Notebook on a minibinder against calpastatin from Bacteroidota

The surface of calpastatin (Bacteroidota) that the binder covers is built from helices and the loops between them. It mixes greasy and aromatic side chains with several acidic ones, so it offers both hydrophobic footholds and negative charge. The binder is a 92-residue minibinder. All structures and outcomes here are computed: each effect is a structure prediction model's judgement of the interface, and no experiment has confirmed any of them.

Target sequence: MAYANNDLTRFLDAQNKLYLTAYSELQKGKKETHWMWFIFPQIKGLGKSTIAKYYALADLKEAEDFLNHPILAKHLIEICKVLLEYKTKSIEAILGELNARKLRSSMTLFSQTENADPIFQEILDVFFLGFSDPLTLAGIAEPEIAMAS
Starting binder sequence: MEKLEKLLKKLLEKFKEKKEEKEEPIYVRETLGKVTLTLGQNKGEFYLKVKKKRKLFVAMWNGKKGFRNLKEKPTLEKIKEVGEKLIKEVEK

The two are predicted to dock like this:
């Protein structure tokens, strides 16, 4: 099969190195090393750093492509299941306040994809009382409707 | 179209009830066919979401100003007015 593109290769490369580390840390209930950017990707425009921009997803289509990738989808679902084992803990205790906001942004994005696995909304329901990230919604929503009057 | 306007009224009633109970974050949702309407409010931030398949329209307030289809602090009446406009757009 011809290469469709190399956009998702950045995630595969990073996850080949660090997915098992991320999984293990979350099984123990505490994030300790740096992996949020490529385990829970966000829509572009939220982060300002070079690394944030490197791993940002361009739009809903790229988020859907991520979920159509058998390895990336499997890993995302697996790690969300690990988080759901901690339903009675604050997500800030597991990830820290900044990374909890990244999780909310990422789950908002993936929950809006076509045919989204319900687990993404379940993460929002469990850890964020269902509340979506407004900045992510702004980044993927249709343009403001025309002002006819 | 009339069915979606009734759905919006139902959504607004749920939102009102949670405001009266002083719950936050508020997250209420109603679905009819392929259209989903969602209202969220937390710590002075607000969003109204109208979605059909990949079409997503929003109206938002960040605590200081509005974004996308909302230009003033949201009241129930303003949310209803904007919601009716977004429902028309999503059905196009």
């Amino acid at each position: 099969m011809a290469y469709a593109n190399n956009d998702l290769t950045r995630f595969l490369d990073a996850q080949n190195k660090l997915y098992l580390t991320a999984y293990s840390e979350l099984q123990k209930g505490k994030k300790e090393t740096h992996w949020m950017w490529f385990i829970f990707p966000q829509i572009k425009g939220l982060g300002k750093s070079t690394i944030a921009k490197y791993y940002a997803l361009a739009d809903l289509k790229e988020a859907e492509d991520f979920l159509n990738h058998p390895i990336l989808a499997k890993h995302l679902i697996e790690i969300c299941k690990v988080l759901l084992e901690y339903k009675t803990k604050s997500i800030e205790a597991i990830l820290g306040e900044l990374n909890a906001r990244k999780l909310r942004s990422s789950m908002t994005l993936f929950s809006q994809t076509e045919n989204a696995d319900p687990i993404f909304q379940e993460i929002l329901d469990v850890f964020f009382l269902g509340f979506s990230d407004p900045l992510t919604l702004a980044g993927i929503a249709e343009p403001e409707i025309a002002m006819a009057s | 179209m009339e069915k979606l306007e009734k759905l919006l009224k139902k959504l607004l009633e749920k939102f009102k009830e949670k405001k009266e109970e002083k719950e936050e974050p508020i997250y209420v949702r109603e679905t009819l066919g392929k259209v989903t309407l969602t209202l969220g409010q937390n710590k002075g931030e607000f969003y109204l979401k109208v979605k059909k398949k990949r079409k997503l329209f929003v109206a938002m307030w960040n605590g200081k100003k509005g974004f996308r289809n909302l230009k003033e602090k949201p009241t129930l009446e303003k949310i209803k007015e904007v919601g009716e406009k977004l429902i028309k757009e999503v059905e196009k």

In the starting model, three areas of the binder meet the target. At one edge, binder Pro25, Tyr27 and Asn42 lie near target Leu129, Gly130 and Phe131. In the middle, binder Tyr47 reaches Phe131, Ser132 and Leu137, while Lys51 and Arg54 face Gln112, Glu64 and Glu114. At the other edge, binder Leu56, Phe57, Met60, Arg68, Asn69, Leu86 and Glu89 cover target residues 134 to 145. Each variant below is compared with the parent, the best design so far.

1. Variant p.Phe57Ile + p.Arg68His. Predicted binding is greatly reduced, and the parent stays. In the parent, binder Phe57 (strand 4) rests against target Glu142 and Ile145, and the Arg68 side chain (loop) hydrogen-bonds to the backbone of Ala138. The variant's pose is too uncertain to show what replaces these contacts. Ile is smaller than Phe and His is usually less charged than Arg, so either loss may contribute; the pair cannot be separated.

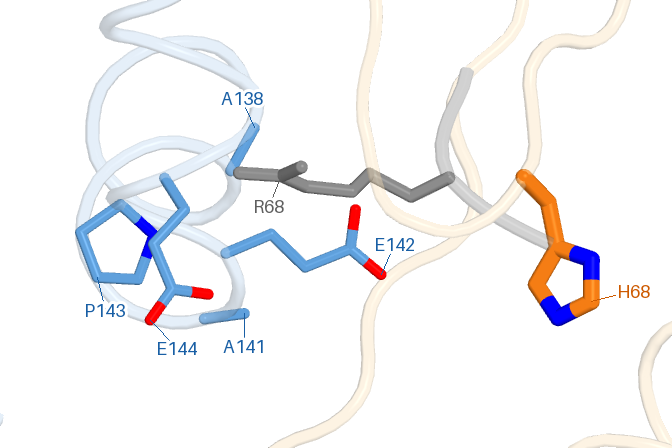
Close-up of p.Arg68His, old side chain gray and new one orange, with target Ala138, Ala141, Glu142, Pro143 and Glu144 in blue. Dashes in these pictures mark polar contacts in a single prediction; only those that persist from model to model count as bonds in the text.

2. Variant p.Pro25Asp. The model rates binding as plainly reduced, and the parent is kept. Binder Pro25, in the loop before strand 1, sits against target Leu129 and Phe131. Asp25 has no reliably placed contacts. A likely reason is that a charged side chain gains little from a greasy pair that suits the nonpolar Pro.

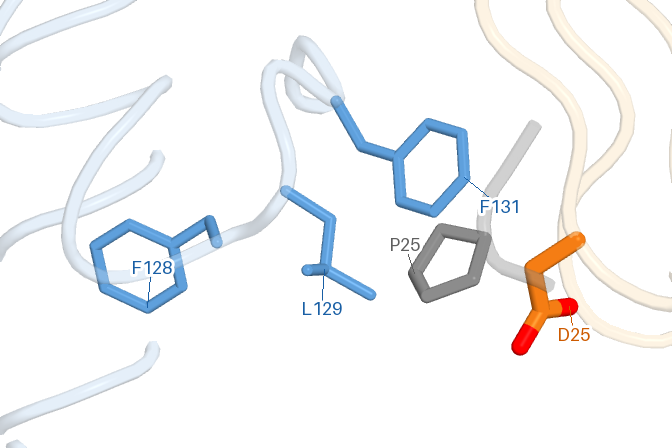
Close-up of p.Pro25Asp with target Phe128, Leu129 and Phe131.

3. Variant p.Arg54Ser + p.Leu56Tyr + p.Phe57Trp + p.Leu86Tyr. There is a large reduction in predicted binding, so the parent is unchanged. Binder Arg54 forms salt bridges with target Glu64 and Glu114; Leu56 covers Ile140 and Ala141; Phe57 and Leu86 both touch Ile145. None of the four new side chains is placed with confidence. Ser54 cannot supply the positive charge, which may matter, but four substitutions arrive together and no single one can be blamed.

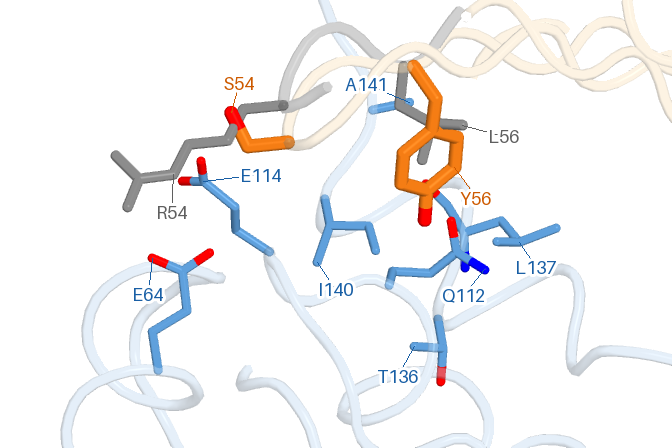
Close-up of p.Leu56Tyr and p.Arg54Ser, laid onto the earlier design's pose, with target Glu64, Gln112, Glu114, Thr136, Leu137, Ile140 and Ala141.

4. Variant p.Glu24Gln + p.Arg68Leu + p.Leu86Lys + p.Glu89Val. Predicted binding is again greatly reduced; the parent carries on. Binder Glu24 has no steady contact to lose, but Arg68 bonds to the backbone of target Ala138, and Leu86 and Glu89 (helix 2) lie on Ile145. The new contacts cannot be read. Leu68 can neither carry charge nor hydrogen-bond through its side chain, a plausible part of the loss, though the other substitutions may share in it.

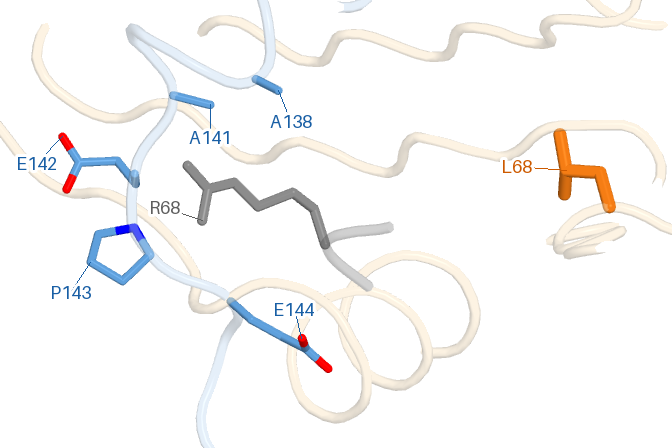
Close-up of p.Arg68Leu, laid onto the earlier design's pose, with target Ala138, Ala141, Glu142, Pro143 and Glu144.

5. Variant p.Pro25Lys. Binding is predicted to be greatly reduced, and the parent remains. This is the same loop position beside target Leu129 and Phe131, now tested with the opposite charge to Asp. Lys25 has no dependable placement. Since both charges lower the prediction here, the likelier problem is charge itself next to nonpolar side chains, not its sign.

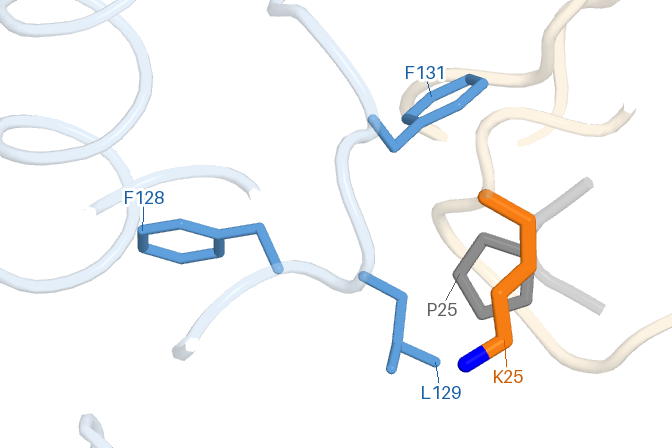
Close-up of p.Pro25Lys, laid onto the earlier design's pose, with target Phe128, Leu129 and Phe131.

6. Variant p.Asn42His. Predicted binding is essentially unchanged, and the parent is retained. Binder Asn42, on strand 2, lies against target Phe131, and His42 does the same. Binder Tyr27 also gains contact with Phe131. Both side chains are polar and of moderate size, which may be why the exchange is tolerated; the added contact brings no visible benefit.

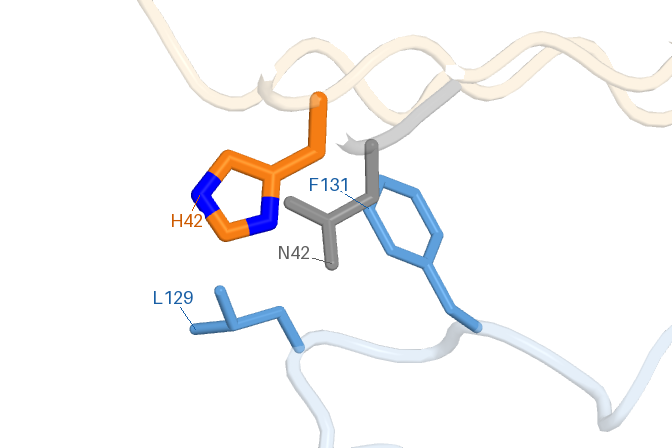
Close-up of p.Asn42His with target Leu129 and Phe131.

7. Variant p.Pro25Ala + p.Ile26His + p.Gln41Tyr + p.Arg68Lys. Predicted binding is improved, and all four substitutions pass into the new parent. Binder Ala25 keeps target Leu129 but loses Phe131; His26 has no steady contact, and Tyr41 only grazes Phe131, as Gln41 did. Lys68 lies against Ala138 in place of the old hydrogen bond to its backbone. Binder Tyr27 gains a hydrogen bond to Asp125. Lys68 keeps the positive charge of Arg, which may help near Glu142 and Glu144, but the gain belongs to the group.

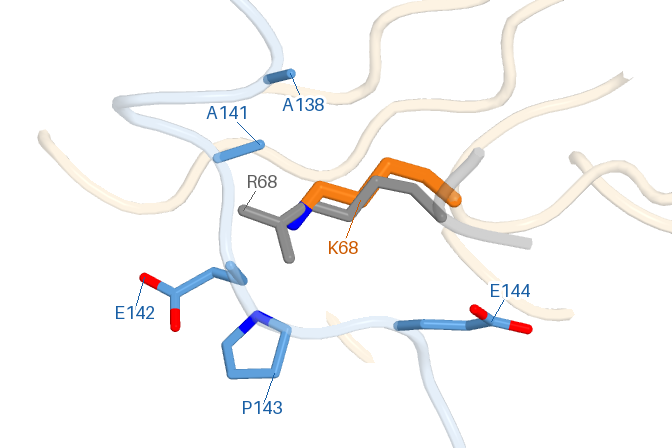
Close-up of p.Arg68Lys with target Ala138, Ala141, Glu142, Pro143 and Glu144.

8. Variant p.Lys51Arg + p.Glu89Asn. The prediction is for reduced binding, and the parent stands. Binder Arg51 (strand 3) preserves both the contact with target Gln112 and the hydrogen bond to its backbone, and Asn89 still touches Ile145. Around them, binder Asn69 and Lys85 gain contact with Ile145 while Leu86 loses it. Exchanging a greasy neighbour of Ile145 for polar ones may cost something; the directly substituted contacts do not explain the drop.

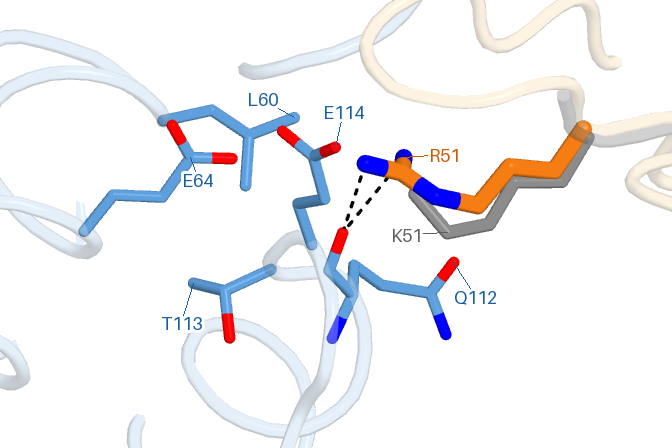
Close-up of p.Lys51Arg with target Leu60, Glu64, Gln112, Thr113 and Glu114.

9. Variant p.Leu56Ile. Binding is predicted to improve, and Ile56 joins the parent. The residue sits on strand 4 of the binder, over target Ile140 and Ala141, with a backbone-to-backbone hydrogen bond to Glu142. Ile56 keeps all of this. Elsewhere, binder Lys49 gains a hydrogen bond to Gln112 while Lys51 gives up its packing there. Ile is as greasy as Leu and generally favors strands, a possible reason for the gain.

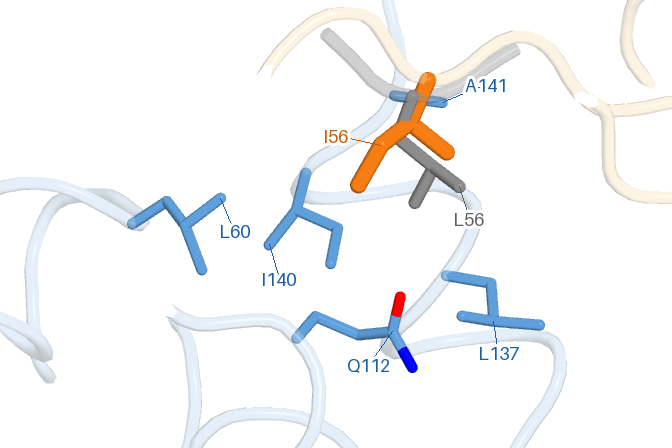
Close-up of p.Leu56Ile with target Leu60, Gln112, Leu137, Ile140 and Ala141.

10. Variant p.Gly40Ala + p.Lys49Ala. Predicted binding is about the same, and the parent is not replaced. Binder Ala40 (strand 2) makes a firmer contact with target Phe131 than Gly40 did, while Ala49 (strand 3) loses the hydrogen bond to Gln112. Binder Arg29 picks up a hydrogen bond to Gln121, and Lys51 regains its packing on Gln112. These gains may offset the loss, so the result does not show that either substitution is neutral alone.

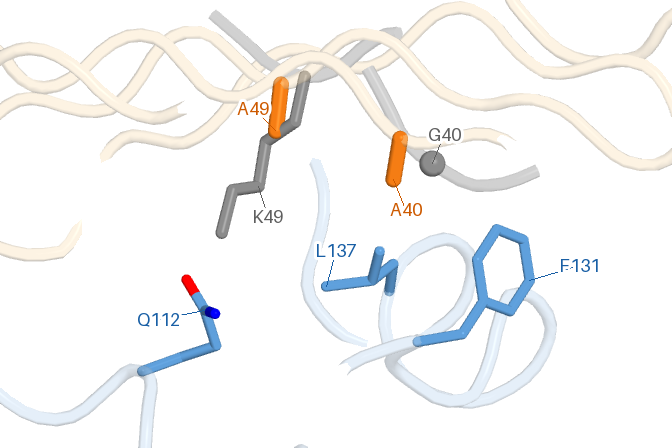
Close-up of p.Lys49Ala and p.Gly40Ala with target Gln112, Phe131 and Leu137.

11. Variant p.Ala25Pro + p.Tyr41Trp. Predicted binding is greatly improved, and both substitutions enter the parent, restoring the original Pro25. Binder Pro25 now touches target Asp125 instead of Leu129. Its neighbours take over Leu129: Glu24 lies against it, and His26 both touches it and forms a backbone-to-backbone hydrogen bond with it. Trp41 still only grazes Phe131. Pro is more rigid than Ala and may steady this loop, though Trp41 could contribute too.

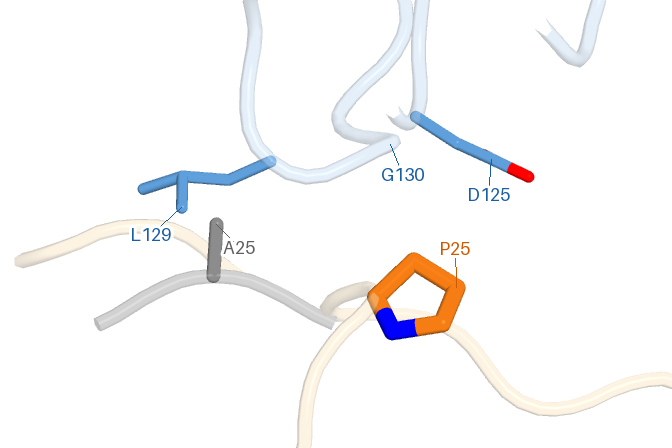
Close-up of p.Ala25Pro, the old binder laid onto the new pose, with target Asp125, Leu129 and Gly130.

12. Variant p.Phe46Ile + p.Lys49Arg + p.Arg54Val + p.Val58Ile. The model predicts greatly reduced binding, and the parent holds. Binder Arg54 rests on target Leu60 and forms a salt bridge with Glu64; Val54 has only slight contact with Glu64 and Glu142. Arg49 retains the hydrogen bond to Gln112 but loses its packing, Ile46 loses a faint touch on Phe131, and Ile58 adds Leu137 to Ala141. Losing the charge opposite Glu64 is the clearest likely cost, but not an isolated one.

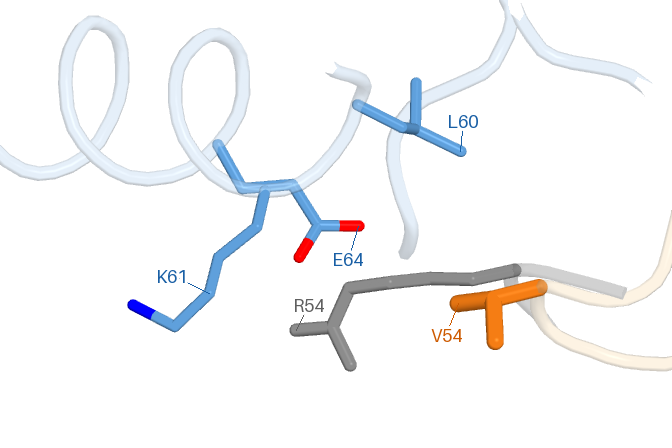
Close-up of p.Arg54Val with target Leu60, Lys61 and Glu64.

13. Variant p.Asn42Tyr + p.Tyr47Thr + p.Asn69Tyr + p.Lys85Met. Predicted binding falls by a large margin, and the parent is kept. Binder Tyr47, on strand 3, contacts target Phe131, Ser132 and Leu137 and hydrogen-bonds to Ser132, including its backbone. Binder Asn69 bonds to the backbone of Ile145. The new pose is unreliable. Thr47 is much smaller and lacks an aromatic ring, so it probably cannot cover the same area; the other three substitutions cloud the verdict.

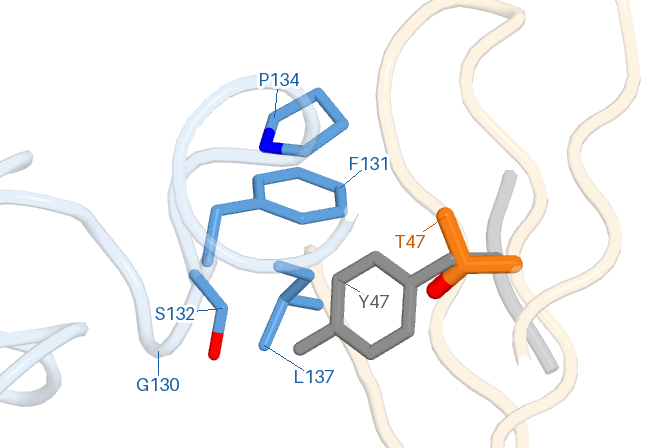
Close-up of p.Tyr47Thr with target Gly130, Phe131, Ser132, Pro134 and Leu137.

14. Variant p.Tyr27Lys + p.Phe46Tyr + p.Lys51Ser + p.Phe57Leu. A large reduction in binding is predicted, leaving the parent in place. Binder Tyr27 (strand 1) touches target Gln121, Asp125 and Gly130 and hydrogen-bonds to Asp125; Lys51 bonds to the backbone of Gln112; Phe57 covers Glu142 and Ile145. No new contact is resolved with confidence. Lys27 has the charge to suit Asp125 but not the aromatic surface, a possible weakness among four changes.

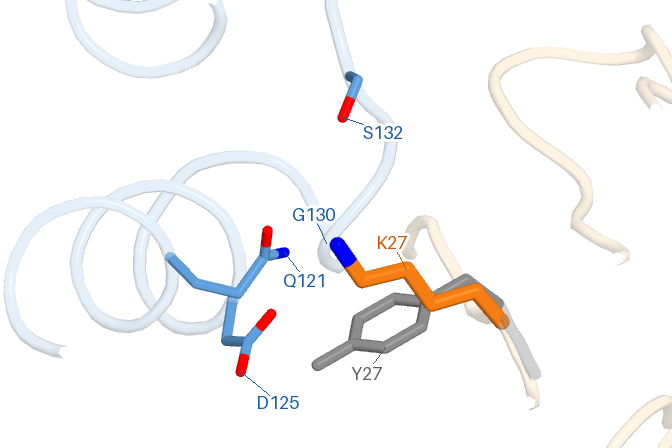
Close-up of p.Tyr27Lys, laid onto the earlier design's pose, with target Gln121, Asp125, Gly130 and Ser132.

15. Variant p.Tyr47Gln + p.Phe57His. Predicted binding is greatly reduced, and the parent continues. Tyr47 and Phe57 hold separate parts of the binder's strand face, one at target Phe131, Ser132 and Leu137, the other at Glu142 and Ile145. Neither replacement is placed reliably. Gln47 is polar but not aromatic, so it likely covers Phe131 and Leu137 less well. How much His57 adds to the loss is unknown.

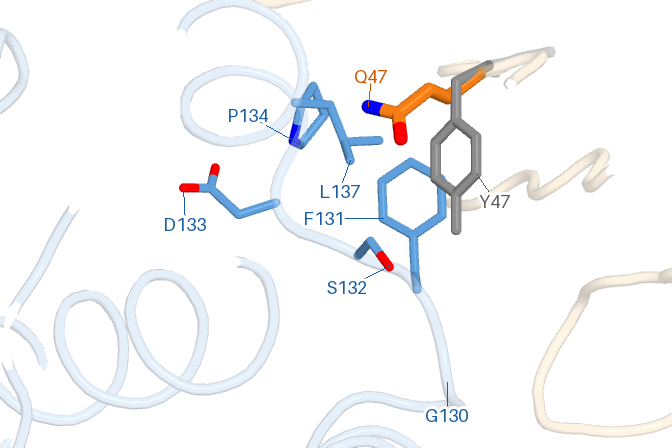
Close-up of p.Tyr47Gln, laid onto the earlier design's pose, with target Gly130, Phe131, Ser132, Asp133, Pro134 and Leu137.

16. Variant p.Asn42Met + p.Arg54Tyr + p.Lys85Ile + p.Leu86Trp. Binding is predicted to be greatly reduced, and the parent is retained. Binder Met42 adds target Leu129 to Phe131, Ile85 reaches Met147, and Trp86 touches Ile145 and Met147. Yet Tyr54 loses Leu60 and the salt bridge with Glu64, and contacts from binder Pro25, Tyr27 and Lys49 to Asp125, Gln121 and Gln112 also disappear. Extra greasy contact apparently does not make up for these losses, of which the missing Arg54 charge may be one.

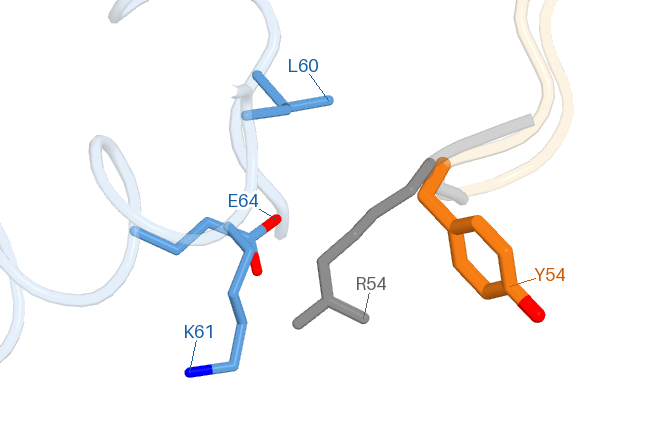
Close-up of p.Arg54Tyr with target Leu60, Lys61 and Glu64.

The best design is therefore the parent from variant 11. It differs from the start by p.Ile26His, p.Gln41Trp, p.Leu56Ile and p.Arg68Lys, and its predicted binding is far better than the starting design's.

Final binder sequence: MEKLEKLLKKLLEKFKEKKEEKEEPHYVRETLGKVTLTLGWNKGEFYLKVKKKRKIFVAMWNGKKGFKNLKEKPTLEKIKEVGEKLIKEVEK

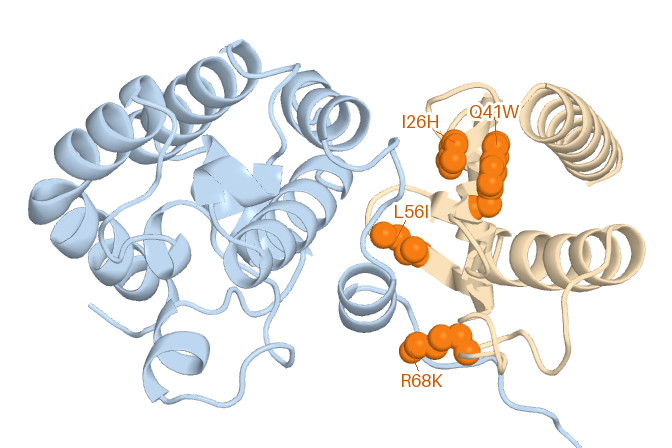
The whole final complex, target pale blue and binder pale orange, with the side chains that differ from the start as orange spheres.

What this target wants from a binder

The predictions favor a binder that meets each part of this surface with matching chemistry. Near target Leu129 and Asp125, they favor Pro at binder position 25: Asp and Lys each lower the prediction alone, while Ala appears in an improved group but gives way to Pro in a still better pair. Tyr27 offers an aromatic side chain that also hydrogen-bonds to Asp125.

At the centre, Tyr47 covers Phe131 and Leu137 while bonding to Ser132, and both smaller or non-aromatic replacements occur in much weaker variants. Arg54 supplies positive charge opposite Glu64; Ser, Val and Tyr all coincide with large losses, though always in company. Lys51 serves the backbone of Gln112, and Arg there keeps the contacts without a gain.

Over Ile140 and Ala141, position 56 wants a greasy side chain, with Ile favored over Leu in a direct comparison. Position 68 seems to want a basic residue near Glu142 and Glu144, with Lys the best supported. Phe57 and Leu86 suit the area around Ile145, but their replacements were never tested alone. Position 42 tolerates Asn or His.

The predictions advise against charge at position 25, against giving up the positive charge at 54, and against trading Tyr47 for a side chain without a ring. They also caution that added greasy contacts need not repay lost polar ones. Whether the final design binds at all remains for experiment to show.